The target was pyrroloquinoline quinone biosynthesis protein D from Hyphomicrobiales, possibly a single domain of it.

Target sequence: MRPERITITPQCRPCLPRHVRLRFDDLRGTPIVLAPEKVLWPDEISAAILRLCDGTSSVAEIAAELARTYAAPVEEIETDILAFLQDWSDRLLINVNTDHRVSKARS

Starting nanobody, numbered sequentially along the chain: QVQLVESGGGLVQPGGRLRLSCAASGFPDNNWAGQWYRQSPGTERELVAAISPSGHMTDYGDSVKGRFTISRDNAKTTVYLEMNSLKPEDTATYYCSATDNGIRYWGRGTQVTVSS

Here is the predicted structure of the unmutated complex.
């Protein structure tokens, strides 16, 4: 049996896994994603979403921020974000990982 | 079967304008992201512009910002690239691309030539 797929919802708090890093490629002047055994060059829309995936903002909160940035309806932005993050989660390039860290921070 | 068909390429003078179209078919819905890429002989294919499925988020390569506009009409399942203030450096084959569920699709390309 396959491991259970994580479904991305507006309440999820996405973050990049420890092995995936969003950086800026100074030579090309573009965003770059470094992952094990591969390098990805996201477009600026993908990069804008990923920059907000800090593990503390929910998808709904990210959508509100980007809706302001693009002067667009938040519901349609949220749909765009959910589709993007679901694809990246299915490829193990995004985790949903937030409130479980509070108790570890105290120890 | 997904197909992307570009049109609207051609020969144009520097400072001119041109509008490319990419007609998409075979997608079950509009939850695909659209992009335009371009390539000149001897160079790598480069991203020109990207647009989200809703059409509300867009982005551009640095060399075309302020001159090119990507848009989409989801009723016609078509992505557009409006190109203004064209330069000889914009001469390339322009490819429509779409991304859906981790799969990338490519059109066959349309030639844009800016004569100097």
């Amino acid at each position: 049996m396959r491991p259970e797929r994580i479904t991305i919802t507006p309440q999820c708090r996405p973050c990049l896994p420890r092995h995936v890093r969003l950086r800026f490629d100074d030579l090309r002047g573009t965003p770059i994603v470094l992952a094990p055994e591969k390098v990805l060059w996201p477009d600026e829309i993908s990069a804008a979403i990923l920059r907000l995936c800090d593990g503390t903002s929910s998808v709904a909160e990210i959508a509100a921020e980007l809706a302001r940035t693009y002067a667009a309806p938040v519901e349609e932005i949220e749909t765009d974000i959910l589709a993007f993050l679901q694809d990246w989660s299915d490829r193990l390039l995004i985790n949903v990982n937030t409130d479980h860290r509070v108790s570890k921070a105290r120890s | 079967q997904v197909q992307l068909v570009e049109s609207g390429g051609g020969l144009v003078q520097p400072g001119g304008r041109l509008r490319l179209s990419c007609a998409a078919s075979g997608f079950p819905d509009n939850n695909w992201a659209g992009q335009w890429y371009r390539q000149s002989p001897g160079t790598e294919r480069e991203l020109v512009a990207a647009i989200s499925p809703s059409g509300h988020m867009t982005d551009y390569g640095d060399s075309v910002k302020g001159r090119f506009t990507i848009s989409r009409d989801n009723a016609k399942t078509t992505v557009y690239l409006e190109m203004n203030s064209l330069k000889p450096e914009d001469t390339a084959t322009y490819y429509c691309s779409a991304t859906d569920n981790g799969i990338r699709y490519w059109g066959r390309g349309t030639q844009v030539t800016v004569s100097s």

All structures and binding outcomes here were computational predictions, and none was measured.

## Round 1: S54R

The S54R variant was predicted to bind the target better. In the binder's CDR2, S54 had rested against target E76 and hydrogen-bonded to D80. Arginine formed salt bridges with both of these helix residues and lay against T79, so a long, positive side chain seemed to suit this acidic patch. The pose also shifted: binder A33 replaced L47 and A50 against target D43, binder S52 drew away from D80, and binder G102 gained a backbone hydrogen bond with target W41. S54R entered the baseline.

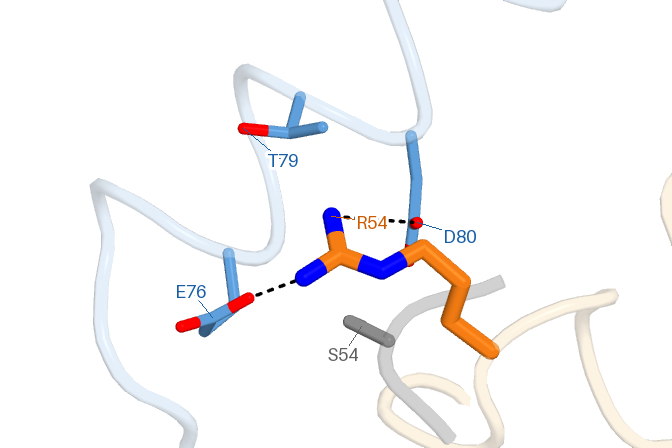
S54R beside target E76, T79 and D80, with the old side chain in gray, the new one in orange and target residues in blue. Each close-up shows one of several predicted models, with close polar atoms joined by dashes; a bond that most other predictions lack is treated as absent in the text.

## Round 2: R54W

With R54W, predicted affinity for the target fell sharply. The arginine had paired with target E76 and D80, whereas the tryptophan variant could not be placed reliably on the target. A rigid, neutral ring was probably a poor match for these carboxylates, though there were no dependable contacts to confirm it. R54 stayed.

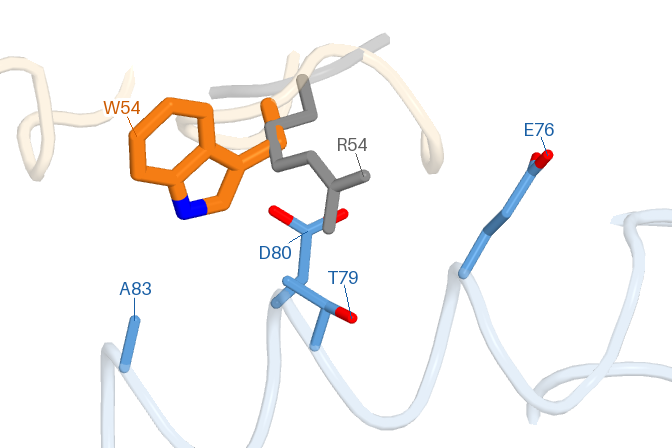
R54W with target E76, T79, D80 and A83.

## Round 3: L47K

For the L47K variant, the modelled interface bound far worse. Binder framework residue L47 had leaned on target E44, and lysine did the same without forming a salt bridge. The contacts did not explain the drop, but they showed that placing a positive charge beside an acid need not produce an ion pair. The leucine was kept.

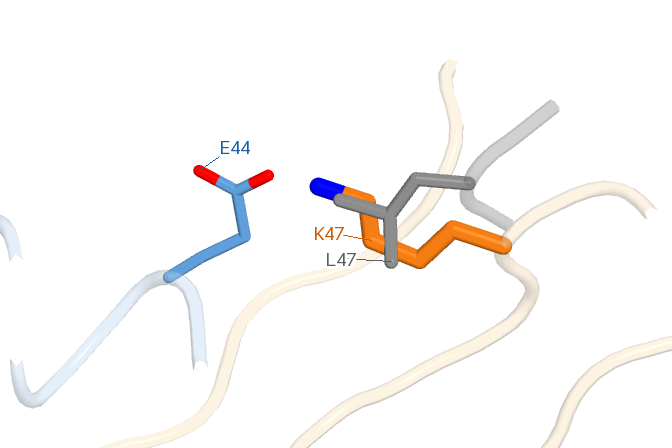
L47K next to target E44.

## Round 4: R104S

R104S appeared to leave predicted affinity much lower. In CDR3, R104 had hydrogen-bonded to the backbone of target P42, and serine bonded to the backbone of W41 instead. Binder Q35 also gained a hydrogen bond to the backbone of target E44, and binder T99 met target D43. Since these additions did not rescue the variant, the loss of side-chain bulk beside the target loop may have mattered more. The mutation was dropped.

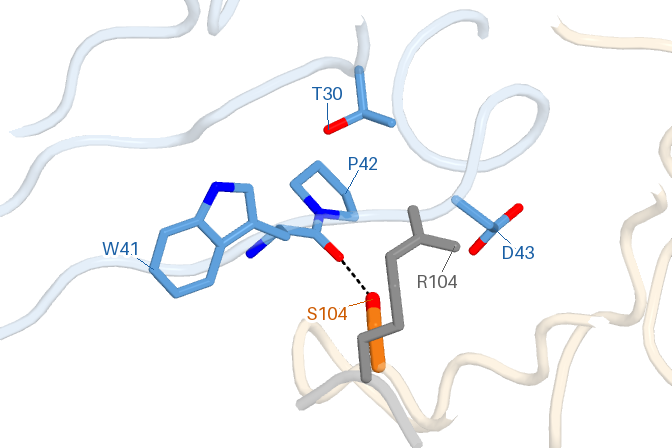
R104S with target T30, W41, P42 and D43.

## Round 5: A50Y

After A50Y, the modelled interface was plausibly far less stable. The methyl group of A50, in CDR2, had sat against target I45, and with tyrosine no trustworthy binding arrangement emerged. A spot where alanine already reached the target probably had little room for an aromatic ring. A50 remained.

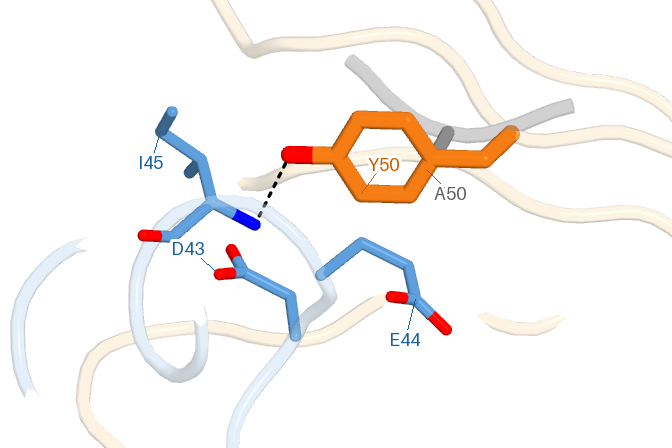
A50Y near target D43, E44 and I45.

## Round 6: R54K

The R54K variant was expected to bind about as well as the baseline. Lysine lost the arginine's salt bridges to target E76 and D80, but still lay along T79 and D80, with a backbone hydrogen bond to D80. Elsewhere, binder S52, D59 and R104 picked up contacts with target D80, Y70 and W41, respectively. These may have compensated, or a flexible cation near the acids may have sufficed without close pairing. The baseline kept arginine.

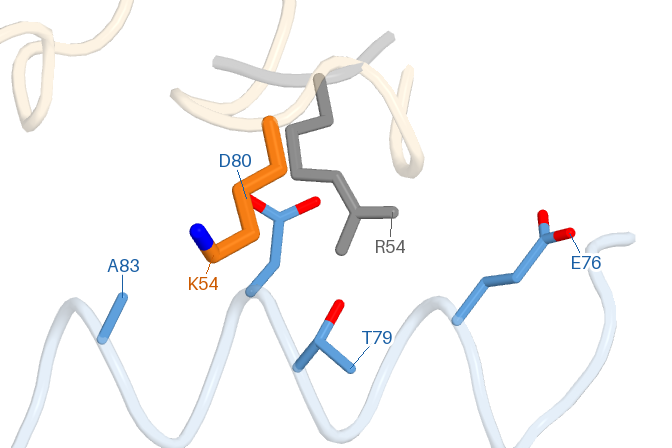
R54K alongside target E76, T79, D80 and A83.

## Round 7: R104L

With R104L, the binder's computed affinity rose. Leucine gave up the arginine's hydrogen bond to the target P42 backbone and settled against T30 and W41, while binder W106 also came to rest on T30. Binder Q35 and T99 gained the same contacts as in the serine variant, so those alone could not account for the improvement. The likelier cause was nonpolar packing against the threonine and the tryptophan ring, for which serine was too small and arginine more polar than ideal. R104L was carried forward.

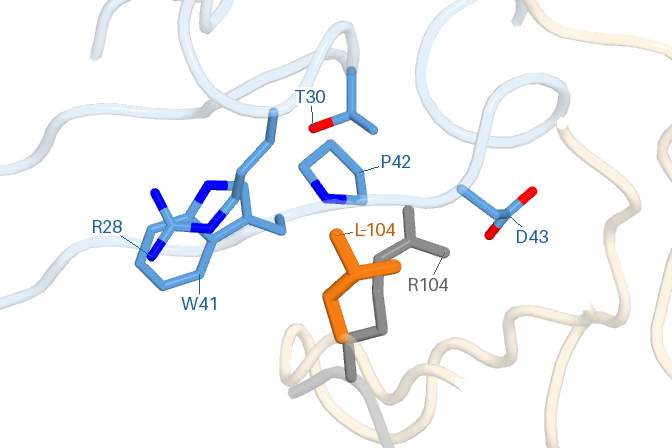
R104L with target R28, T30, W41, P42 and D43.

## Round 8: N101L

The N101L interface was predicted to bind far worse. In CDR3, N101 had made a backbone hydrogen bond to target R91. Leucine preserved it and added side-chain contact with the same arginine, so the contacts offered no clear reason for the decline. A purely hydrophobic group may have been poorly suited to a place beside that charge. N101 was retained.

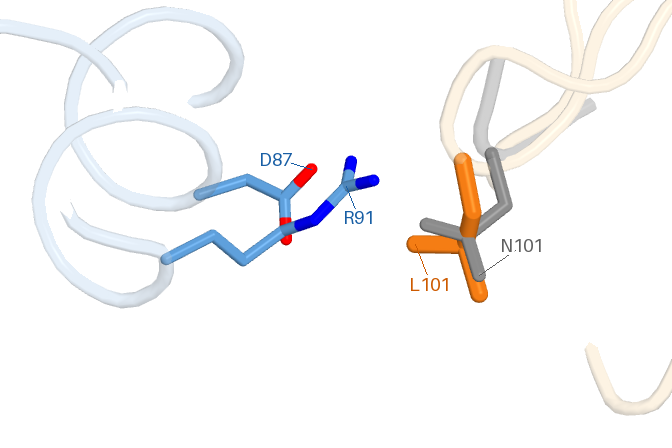
N101L near target D87 and R91.

## Round 9: G102D

G102D seemed to leave computed affinity higher. G102, in CDR3, had offered only a backbone hydrogen bond to target W41. Aspartate formed salt bridges with target K38 and R91, and this charge pairing probably drove the gain.

The neighboring binder residues rearranged as well. N101 took over the backbone bond with target W41, released R91 and moved against W88. T99 left target P42 and hydrogen-bonded to the W41 backbone. The loop thus kept its hold on the target main chain while engaging a basic patch, and G102D joined the baseline.

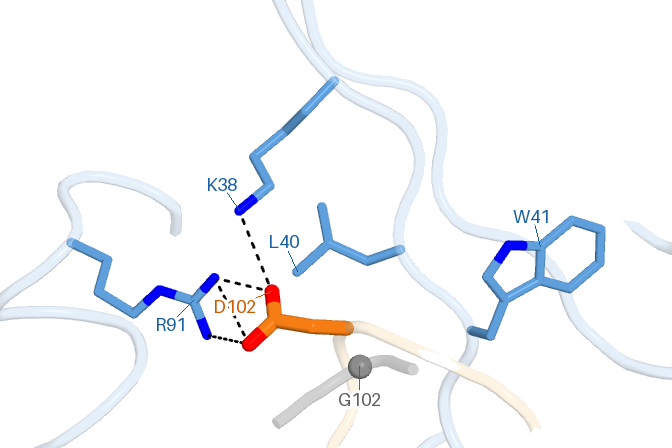
G102D with target K38, L40, W41 and R91.

## Round 10: T99N

The predicted interface after T99N was plausibly much less stable. Like threonine, asparagine at this CDR3 position hydrogen-bonded to the target W41 backbone and touched D43, and it also reached P42. The backbone pairing with W41 moved from binder N101 back to D102, and binder H56 gained a hydrogen bond to target E76. The longer side chain may have nudged CDR3 out of its preferred alignment, although the contacts hardly explained so large a loss. T99 stayed.

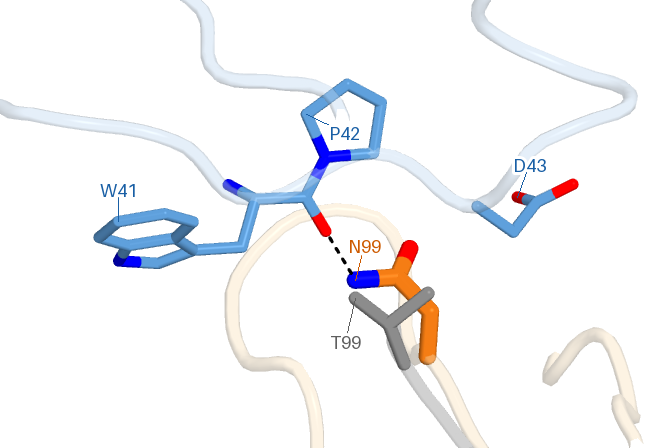
T99N beside target W41, P42 and D43.

## Round 11: R54S

The R54S variant, which restored the starting residue, was predicted to bind far worse. In the current baseline, R54 only grazed target D80 and A83, yet with serine the complex could no longer be modelled with confidence. Direct contacts did not account for this. Longer-range attraction to the acidic helices would fit the whole series, since arginine and lysine fared alike while neutral serine and tryptophan did worse. R54 was kept.

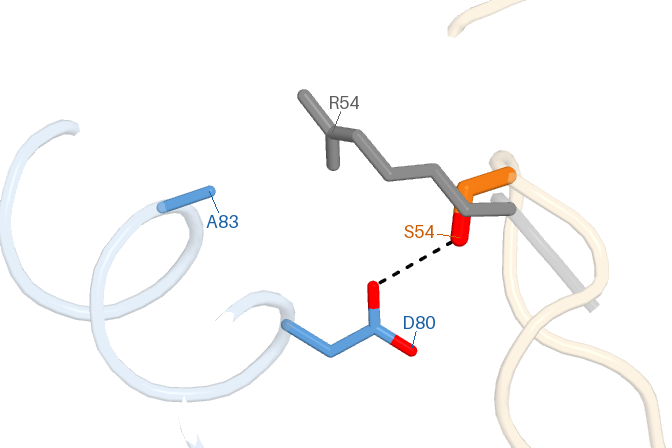
R54S near target D80 and A83.

## Round 12: D100Y

With D100Y, the expected affinity fell. Neither aspartate nor tyrosine at this CDR3 position touched the target consistently, but the residues around it were disturbed. Binder T99 and N101 lost their hydrogen bonds to the target W41 backbone, and N101 left W88, while binder D102 gained a contact with target L40. D100 may therefore have helped to shape the loop for its neighbors. The mutation was not adopted.

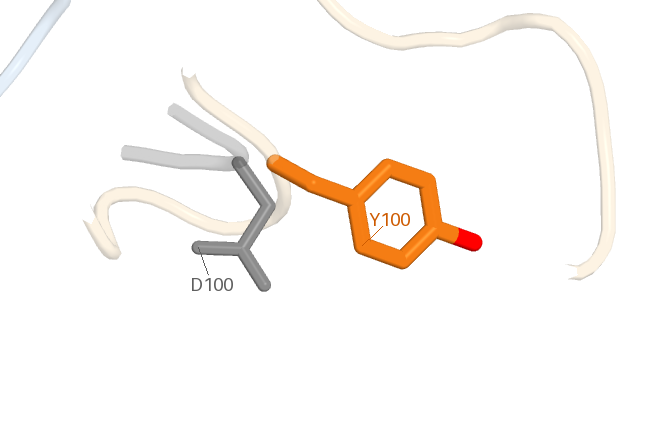
D100Y, with no target residue close enough to be drawn.

## Round 13: D29S

For the D29S variant, the modelled interface bound essentially no differently. This CDR1 position made no lasting contact with the target as either aspartate or serine. Unlike D100, it could apparently lose its charge without unsettling the interface. The baseline kept D29.

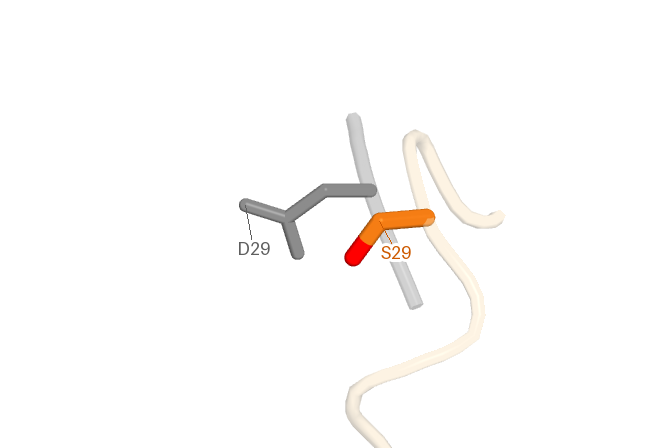
D29S, with no target residue near enough to show.

## Round 14: T99H

T99H appeared to leave predicted affinity far lower. Binder T99 had fitted against target D43 while hydrogen-bonding to the W41 backbone, and histidine yielded no reliable model of the complex. Together with the asparagine result, this suggested a tight site that accepted a compact hydroxyl-bearing side chain but not larger polar ones. Threonine remained.

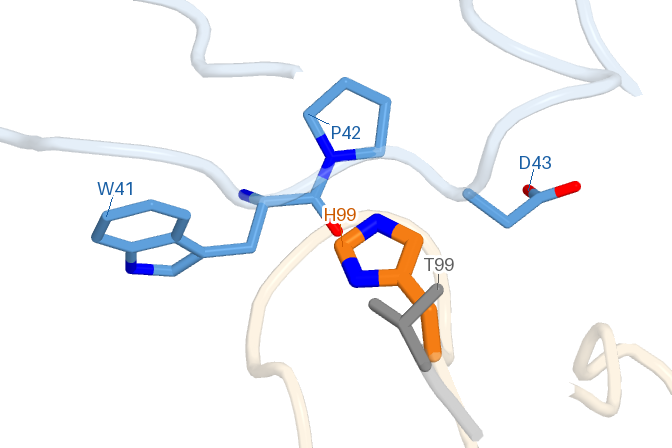
T99H with target W41, P42 and D43.

## Round 15: N101T

After N101T, the modelled interface was plausibly about as stable as before. Threonine maintained the asparagine's backbone hydrogen bond with target W41 and its contact with W88, and added one with P42. A main-chain bond can survive a change of side chain, and either small polar residue seemed adequate here. Leucine had fared much worse, though on a baseline that lacked D102. N101 stayed in place.

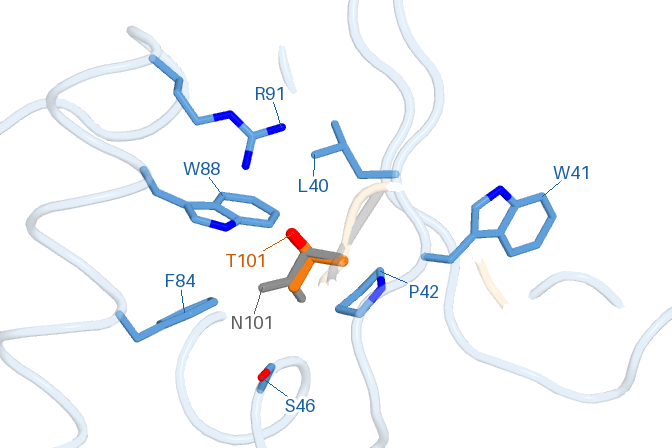
N101T among target residues including W41, P42, W88 and R91.

## Round 16: S52T

The S52T variant was computed to bind the target worse. In CDR2, S52 had only brushed target I45 and D80. Threonine pressed against I45 and no longer reached D80, and binder D59 also met I45. The extra methyl group may have crowded the loop, but the contacts did not establish a cause. S52 was retained.

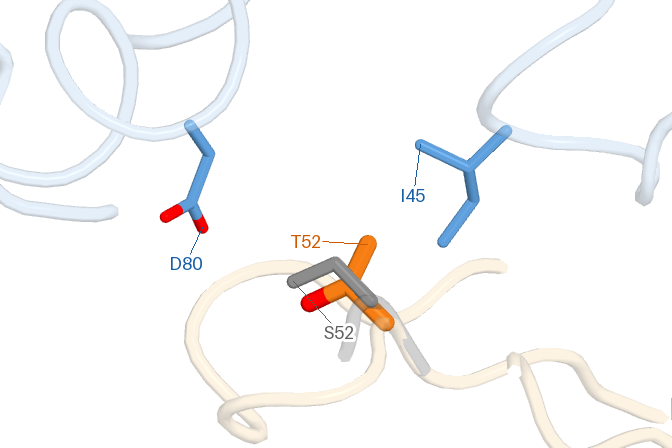
S52T with target I45 and D80.

## The resulting design

The best design overall carried S54R, G102D and R104L. It was predicted to bind far better than the starting nanobody, and its interface was modelled with confidence.

Final sequence: QVQLVESGGGLVQPGGRLRLSCAASGFPDNNWAGQWYRQSPGTERELVAAISPRGHMTDYGDSVKGRFTISRDNAKTTVYLEMNSLKPEDTATYYCSATDNDILYWGRGTQVTVSS

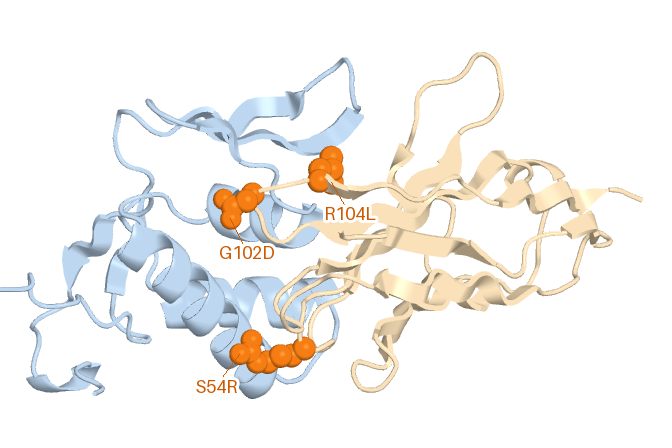
The whole final complex, with the target in pale blue, the binder in pale orange and the side chains that differ from the start as orange spheres.

## What the target wanted

The predictions favored a CDR3 that followed the target's W41–D43 loop. That meant a compact threonine at binder position 99, a small polar residue at 101 with its backbone bonded to target W41, an acid at 102 to pair with target K38 and R91, and a hydrophobic leucine at 104 against target T30 and W41. Aspartate at binder position 100 seemed to support this arrangement indirectly.

In CDR2, they favored a long, positive side chain at 54, near the target's acidic E76 and D80, and small residues at 50 and 52, beside target I45. Other binder residues contributed to the final model but were never varied. H56 hydrogen-bonded to target D80, M57 lay against target I45, Y70, I77 and D80, Q35 and Y37 hydrogen-bonded to target E44, and W106 rested on target T30.

The predictions argued against larger side chains at binder positions 50, 52 and 99, serine or tryptophan at 54, lysine at 47, tyrosine at 100, leucine at 101 and serine at 104. Added contacts alone were a poor guide, and the models favored matching each side chain's charge and size to its site while preserving CDR3's hold on the target backbone.